# Side-chain swaps in an antibody Fv against a phage tail assembly protein

The target was a phage tail assembly protein from Pseudomonadaceae, possibly a single domain of it: MAEPLSFTLKFPFKNAAGDTISKLPIKRLKRKDISAAQTHTKDEAAMEDILVAKLLGITIEDLVEFDIADSKLATEVLREMANGGDLAAVLGRGAVAGAEAAAV

The starting Fv, numbered sequentially along its heavy (H:) and light (L:) chains, was: VH: QVQLKESGPGLVAPSQSLSITCTVSGFSLTDGNVHWVRQPPGKGLEWLGMMLTSGLPVYNSALKSRLSISKDNSKSQVFLKMNSLQTDDTAMYYCASETNFEEIPIDYWGQGTSVTVSS VL: DIVMTQSPSSLAMSVGQKVTMNCKSSQSLLDEDDGKNYLAWYQQKPGQSPKLLIYFASNRYSGVPDRFIGSGSGTDFTLTISSVEAEDLADYFCQQTYLDPLTFGGGTKVEIK

Predicted starting complex, target first:
Amino acid sequence: MAEPLSFTLKFPFKNAAGDTISKLPIKRLKRKDISAAQTHTKDEAAMEDILVAKLLGITIEDLVEFDIADSKLATEVLREMANGGDLAAVLGRGAVAGAEAAAV
Amino acid sequence: QVQLKESGPGLVAPSQSLSITCTVSGFSLTDGNVHWVRQPPGKGLEWLGMMLTSGLPVYNSALKSRLSISKDNSKSQVFLKMNSLQTDDTAMYYCASETNFEEIPIDYWGQGTSVTVSS
Amino acid sequence: DIVMTQSPSSLAMSVGQKVTMNCKSSQSLLDEDDGKNYLAWYQQKPGQSPKLLIYFASNRYSGVPDRFIGSGSGTDFTLTISSVEAEDLADYFCQQTYLDPLTFGGGTKVEIK
Repeated sequence: MAEPLSFTLKFPFKNAAGDTISKLPIKRLKRKDISAAQTHTKDEAAMEDILVAKLLGITIEDLVEFDIADSKLATEVLREMANGGDLAAVLGRGAVAGAEAAAV
Repeated sequence: QVQLKESGPGLVAPSQSLSITCTVSGFSLTDGNVHWVRQPPGKGLEWLGMMLTSGLPVYNSALKSRLSISKDNSKSQVFLKMNSLQTDDTAMYYCASETNFEEIPIDYWGQGTSVTVSS
Repeated sequence: DIVMTQSPSSLAMSVGQKVTMNCKSSQSLLDEDDGKNYLAWYQQKPGQSPKLLIYFASNRYSGVPDRFIGSGSGTDFTLTISSVEAEDLADYFCQQTYLDPLTFGGGTKVEIK
């Protein structure tokens, strides 16, 4: 069975509910997810945040707690998915960086 | 009233690039998405991709390496660029709108522009 | 990618007859969260651009005559023209609107004899 793609945070954290946010399975976005985001806001940054949260299966509240490095990589994953690109390559760049950060 | 109109080159040589402009009226490109769809002569429809209100393009992954979609909100124009054309890229190219995000998918279509890829 | 298969590829009917055409998707278009089927039907008359007929499998778009009836759920969908008219000469395409890339069926050509 092929292993599903996951987003691994360089800087894990514990959310307000007490859950540790560290490794998140990547979900495929539905057309309805994009439409809902566009109905909710016309602000580009807010729209992308909504879509990133959906893609990672988390809330906006959890997403805003991401380290800036994790936030940047998550946005890159969204944009690569939209371009039909290689998600494994994007995630590989983040995974290497995250391993180094964890060692310190 | 929503209208879309495509403008393209008509004839393109193999291995060259295609550029098509979609000019819209009746809605702002910040309020609606624009899709690109092609139809080879006598055949069915193929979705190429779309331009979201945010400026994020979304591509059919089968064609992603050859496609670029961009827009200019102030000119109400959406642009399709496709590289490395071959004869099987000969088709009618349409732009089409998505203006009601709650229930209605592609709602309005341009008249299309014919593109022939030939030596 | 979701593969959309239409049948028959063509048919010919007399004015007043009932036309039935089928569309099958390679995976379910029914979203369990909202209970909607993400399937659209388009009409393309000769020499014209497609026009939206049906969305969410069964909802007629504004201005579409009552004789156009969409039905089905999950992977199996039907477009019925209850009493075909001469102006209904066209190709008919289904489209899944559930997942990118959006995909169309191969079409059903309806001729009026």

All structures and binding effects described here were predicted by computation, and none was measured in a laboratory.

## H:serine 54 to methionine, H:glycine 55 to proline, L:aspartate 31 to glutamate, L:leucine 99 to aspartate

These four swaps appeared to leave predicted affinity higher. In CDR-H2, H:Met54 kept the serine's contacts with target Glu44 and Met47 and also reached Glu48. H:Pro55 lay against Glu44 and made a backbone hydrogen bond to Arg79, where glycine had made no lasting contact. A longer side chain and a stiffer loop may have suited this surface, although no swap was tested alone.

L:Glu31 kept a salt bridge to target Lys32 but lost the one to Lys30, and L:Asp99 gave up the leucine's contacts with Arg28 and Lys30. This variant became the parent sequence.

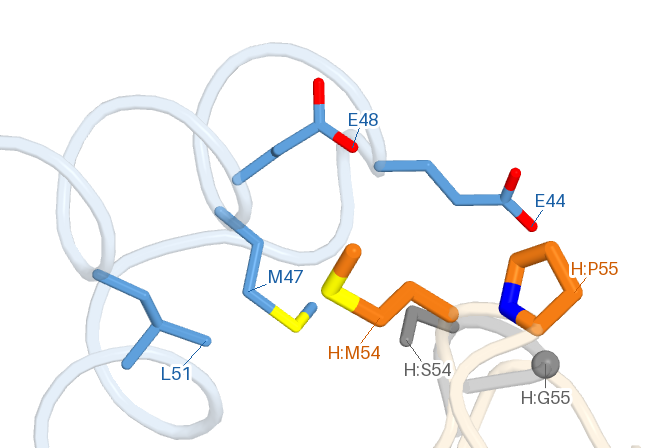
H:serine 54 to methionine and H:glycine 55 to proline, with old side chains gray, new ones orange, and target Glu44, Met47, Glu48 and Leu51 blue. Here and below, any dashes link polar atoms that lie close in one sampled model; the text goes by what most predictions agree on, which may be fewer bonds.

## H:threonine 53 to proline, H:glutamate 98 to aspartate

Against the parent sequence, this variant lost heavily on predicted affinity. H:Thr53 had hydrogen-bonded to target Gln38, and H:Glu98 in CDR-H3 had formed a salt bridge with Arg31. Proline cannot donate a hydrogen bond and restricts the backbone, which may have mattered, but no reliable model of the complex emerged to show it.

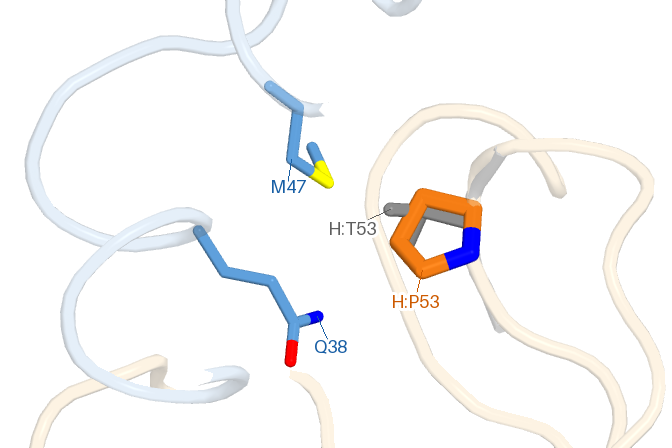
H:threonine 53 to proline, with target Gln38 and Met47.

## H:threonine 53 to leucine, L:aspartate 33 to glutamate, L:threonine 97 to aspartate, L:tyrosine 98 to leucine

The computed binding call for these swaps was a loss. H:Leu53 lacked the threonine hydroxyl, but bonded to target Gln38 through its backbone and rested on Gln38 and Met47. L:Glu33 preserved a salt bridge to Lys32. In CDR-L3, two marginal contacts with Arg31 became a salt bridge from L:Asp97 and a backbone hydrogen bond from L:Leu98. These apparent gains left the decline unexplained.

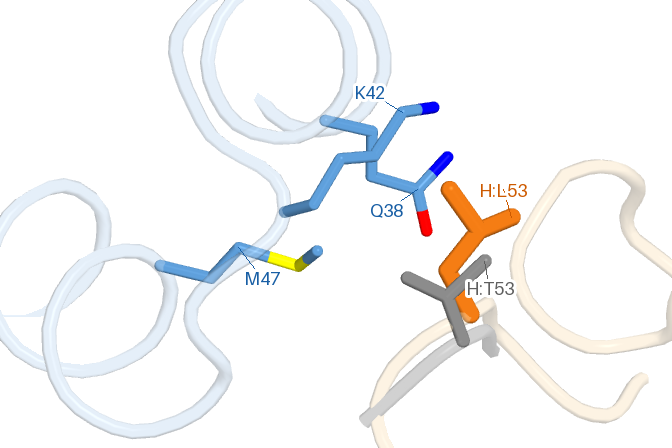
H:threonine 53 to leucine, with target Gln38, Lys42 and Met47.

## H:threonine 53 to proline, H:methionine 54 to serine, H:proline 55 to glycine, H:threonine 99 to leucine

For this variant, modelled affinity declined sharply, and no dependable binding pose was found. Two swaps reversed the earlier CDR-H2 changes facing target Glu44, while H:Thr99 had held no stable contact. Proline at H:53 was shared with the previous variant that lacked a pose, making it a suspect.

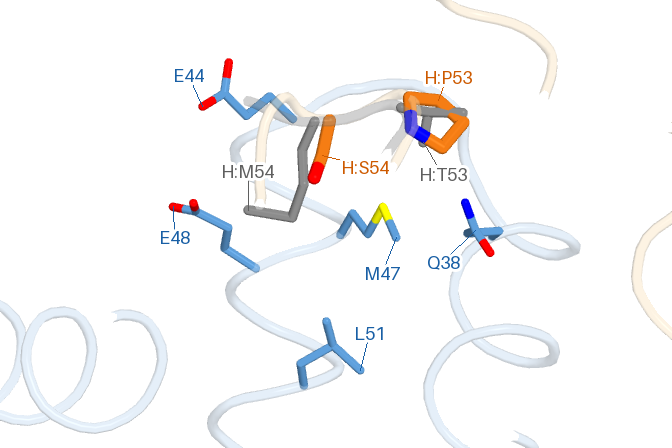
H:methionine 54 to serine and H:threonine 53 to proline, with target Gln38, Glu44, Met47, Glu48 and Leu51.

## H:leucine 56 to valine, H:tyrosine 59 to alanine, H:glutamate 102 to lysine, L:aspartate 100 to glutamate

Together these swaps seemed to leave predicted affinity much lower. H:Leu56 had covered Leu78, Arg79 and Ala82 on a target helix, whereas the shorter valine reached only Arg79. H:Ala59 lost the tyrosine's backbone hydrogen bond with Ala82 and only grazed Asn83. H:Lys102 still met Thr39, and L:Glu100 drew away from Arg31. A looser fit along that helix was a plausible cause.

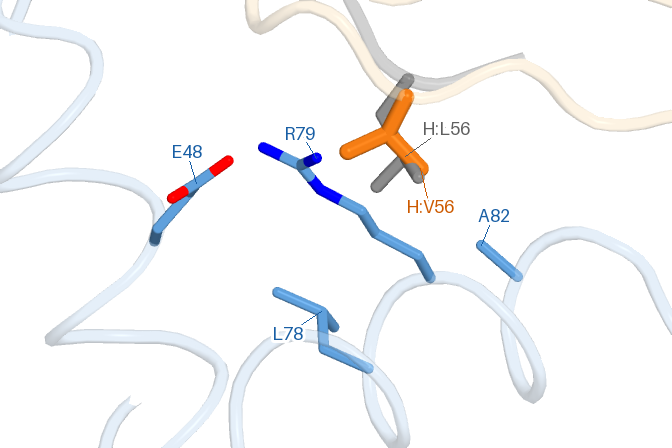
H:leucine 56 to valine, with target Glu48, Leu78, Arg79 and Ala82.

## H:proline 57 to leucine, H:glutamate 102 to proline, L:tyrosine 38 to asparagine, L:leucine 102 to serine

This variant fell far behind the parent sequence on computed affinity. H:Leu57, like the proline, only brushed target Ala82 and Asn83, but nearby H:Tyr59 lost its backbone bond with Ala82. At H:102, contact shifted from Thr39 to Ser35. The smaller L:Asn38 lost a faint contact with Lys32, and L:Ser102 largely relinquished the leucine's packing on Arg31. Any of these changes could have contributed.

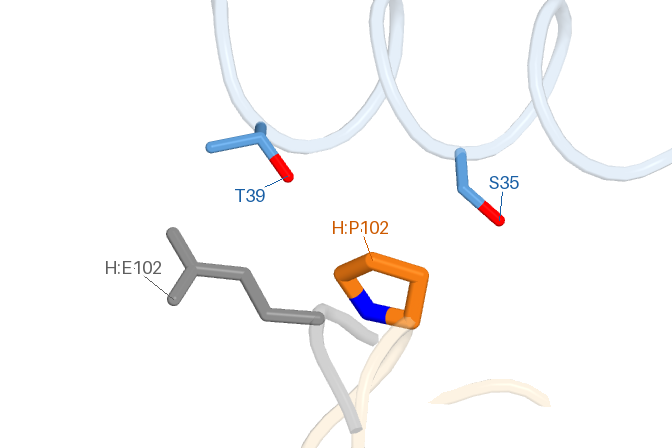
H:glutamate 102 to proline, with target Ser35 and Thr39 and the old binder laid onto the new pose.

## H:threonine 53 to proline, H:valine 58 to isoleucine, H:phenylalanine 101 to glycine, L:glutamate 31 to aspartate

The predicted binding call here was a large loss, and the Fv could not be placed with confidence. Glycine removed a ring that had rested on target Ser35 and Gln38. H:Val58 had scarcely met Ala82, and L:Asp31 restored the starting residue near Lys32. H:Pro53 had now accompanied three unresolved poses, though never as the sole swap.

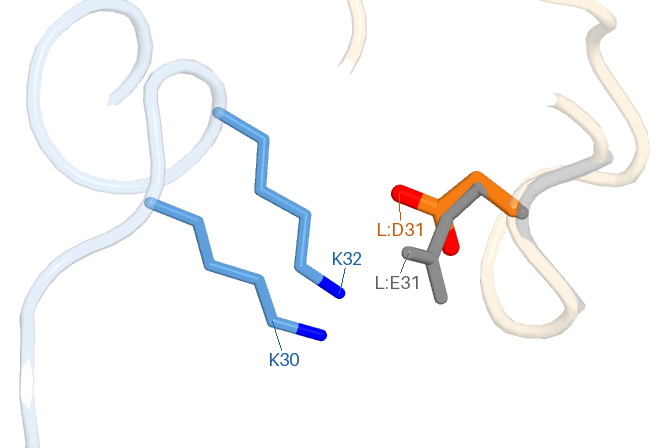
L:glutamate 31 to aspartate, with target Lys30 and Lys32 and the variant laid onto the earlier design's pose.

## H:proline 57 to leucine

With this swap alone, predicted affinity declined steeply. Neither residue made more than glancing contact with target Ala82 and Asn83, yet the backbone bond between H:Tyr59 and Ala82 again disappeared. The proline probably held CDR-H2 in the shape this bond required, serving the interface from just outside it.

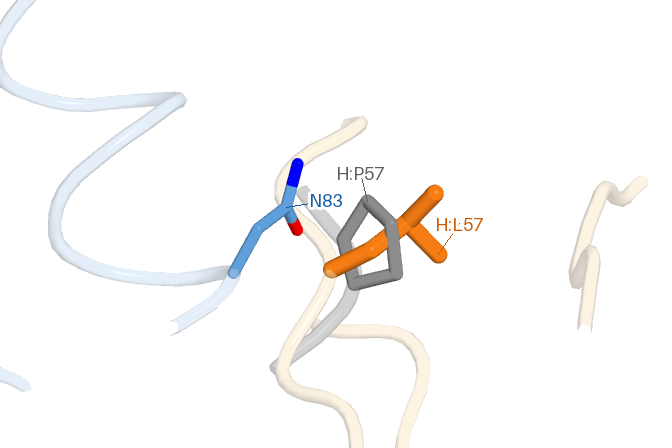
H:proline 57 to leucine, with target Asn83.

## H:tyrosine 59 to asparagine

This swap appeared to raise modelled affinity. H:Asn59 preserved the backbone bond with target Ala82 and hydrogen-bonded to Asn83, against which tyrosine had only packed. A compact amide, able to donate and accept hydrogen bonds, seemed a better partner for this polar helix end. The variant became the parent sequence.

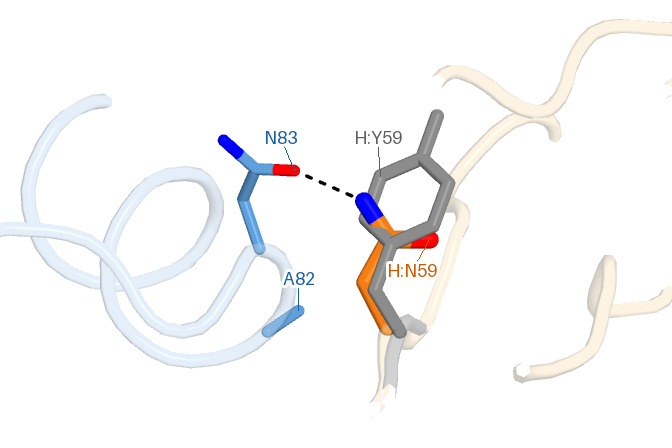
H:tyrosine 59 to asparagine, with target Ala82 and Asn83.

## H:threonine 99 to leucine, H:proline 105 to alanine

Against the parent sequence, this variant won on predicted affinity. Neither CDR-H3 position held a lasting target contact before or after, but their neighbors changed. H:Phe101 gained a backbone hydrogen bond to target Ser35, and H:Ile104 settled against Arg31 and Ser35, while H:Glu102 left Thr39. The pair probably reshaped the loop, and both swaps were carried forward.

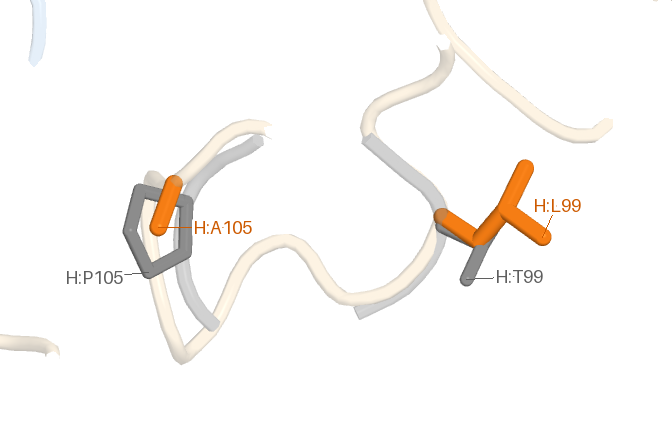
H:threonine 99 to leucine and H:proline 105 to alanine, with no target residue near enough to be drawn.

## H:methionine 50 to histidine, H:asparagine 59 to histidine

The modelled binding call for these swaps was a severe loss. H:His50 lay against target Arg31, as methionine had. H:His59 still hydrogen-bonded to Asn83 but lost the packing there and the backbone bond with Ala82, and framework H:Lys64 left Gly85. The side-chain bond to Asn83 was apparently not enough, although either histidine could have disturbed the fit.

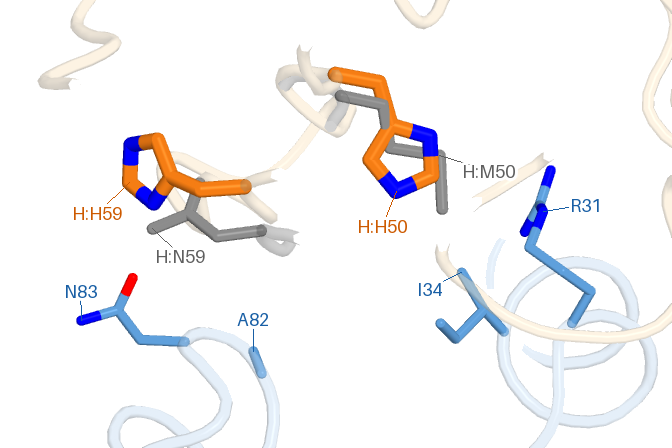
H:asparagine 59 to histidine and H:methionine 50 to histidine, with target Arg31, Ile34, Ala82 and Asn83.

## H:leucine 56 to glycine

For this variant, computed affinity dropped a long way. The leucine's contacts with target Leu78, Arg79 and Ala82 vanished. H:Pro55 traded Glu44 for Leu78 and Arg79, and H:Met54 reached Leu51, but H:Asn59 lost its backbone bond with Ala82. Consistent with the valine variant, this patch seemed to need the reach of a substantial hydrophobic side chain.

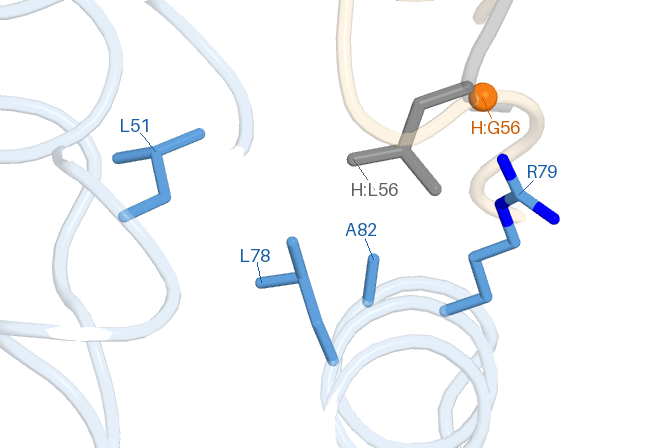
H:leucine 56 to glycine, with target Leu51, Leu78, Arg79 and Ala82.

## H:asparagine 33 to serine, H:threonine 53 to glutamate, L:glutamate 31 to threonine, L:tyrosine 98 to phenylalanine

These swaps appeared to leave predicted affinity far lower. H:Ser33 and H:Glu53 both maintained hydrogen bonds to target Gln38. However, L:Thr31 lost the salt bridge to Lys32, L:Phe98 lacked the hydroxyl for bonding to Lys30, and H:Asp31 parted from Lys42. A new salt bridge between L:Asp99 and Lys30 apparently did not offset the combined losses.

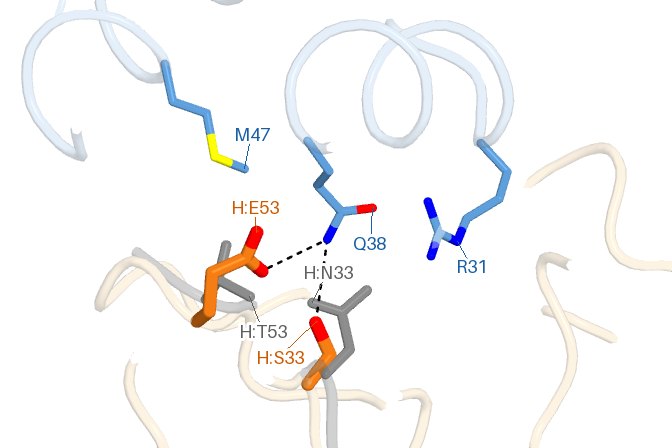
H:threonine 53 to glutamate and H:asparagine 33 to serine, with target Arg31, Gln38 and Met47.

## H:proline 55 to phenylalanine, H:glutamate 98 to aspartate, H:phenylalanine 101 to aspartate, H:isoleucine 104 to glycine

Compared with the parent sequence, this variant lost on modelled affinity. H:Phe55 replaced packing on target Glu44 with a backbone hydrogen bond, and H:Asp98 retained the Arg31 salt bridge. H:Asp101 bonded to Gln38 but lost the backbone bond to Ser35, while H:Gly104 gave up Arg31 and Ser35 entirely. Removing nonpolar cover from this helix may have cost more than the polar contacts returned.

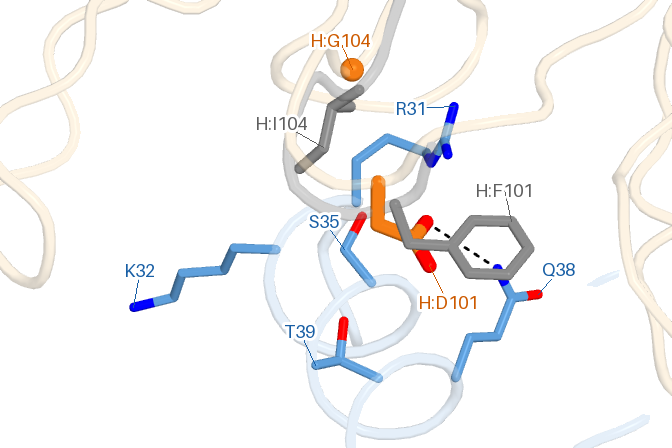
H:phenylalanine 101 to aspartate and H:isoleucine 104 to glycine, with target Arg31, Lys32, Ser35, Gln38 and Thr39.

## L:glutamate 31 to glutamine, L:aspartate 100 to arginine

The predicted binding call for this pair was essentially no change. L:Gln31 stayed against target Lys32 without a salt bridge. Where aspartate had only skimmed Arg31, L:Arg100 bonded to the backbone of Met81 and Ala82 but approached the like-charged Arg28. L:Asp99 gained a salt bridge to Arg28, while L:Tyr98 left Lys30. Gains and losses may have canceled, and the parent sequence was retained.

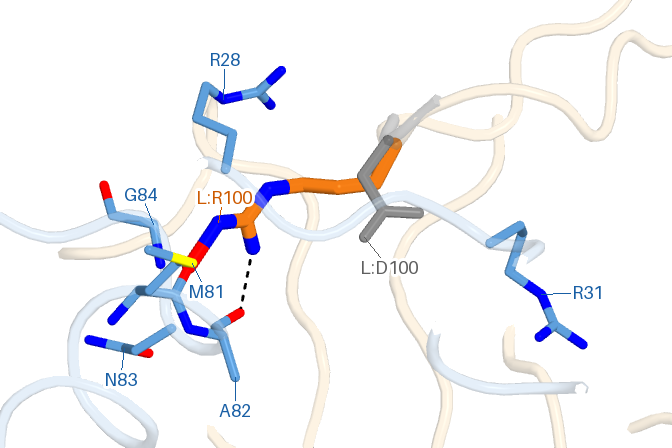
L:aspartate 100 to arginine, with target Arg28, Arg31, Met81, Ala82 and Asn83.

## The final design

The best design carried H:Met54, H:Pro55, H:Asn59, H:Leu99, H:Ala105, L:Glu31 and L:Asp99. Its interface was modelled with confidence, and its predicted binding was far better than that of the starting Fv.

Its sequence was: VH: QVQLKESGPGLVAPSQSLSITCTVSGFSLTDGNVHWVRQPPGKGLEWLGMMLTMPLPVNNSALKSRLSISKDNSKSQVFLKMNSLQTDDTAMYYCASELNFEEIAIDYWGQGTSVTVSS VL: DIVMTQSPSSLAMSVGQKVTMNCKSSQSLLEEDDGKNYLAWYQQKPGQSPKLLIYFASNRYSGVPDRFIGSGSGTDFTLTISSVEAEDLADYFCQQTYDDPLTFGGGTKVEIK

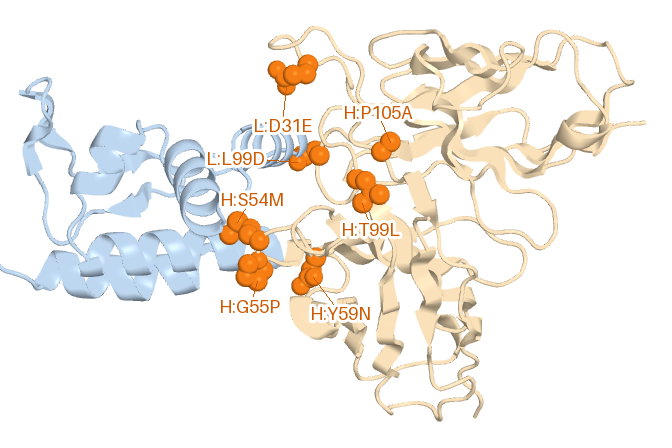
The final complex, with the target pale blue, the binder pale orange, and side chains that differ from the start as orange spheres.

## What the predictions favored

The clearest preferences lay in CDR-H2: hydrophobic H:Leu56 against target Leu78, Arg79 and Ala82, H:Pro57 as a likely brace, and the amide of H:Asn59 facing Asn83. Every modelled complex that lost the backbone bond between H:59 and Ala82 fared much worse. The long H:Met54 and rigid H:Pro55 near Glu44 were favored as part of a group.

On the helix from target Arg31 to Gln38, the best design placed an acid at H:98 against Arg31, hydrogen-bonding residues at H:33 and H:53 against Gln38, and bulky nonpolar residues at H:101 and H:104. Acids also met Lys32 and Lys42, although the charge at L:31 was dispensable in one combination.

The predictions argued against shortening H:Leu56, replacing H:Pro57 with leucine and, less directly, placing proline at H:53 or stripping hydrophobic side chains from CDR-H3. Added contacts did not guarantee a predicted gain, and residues with little or no target contact mattered, probably by shaping the loops.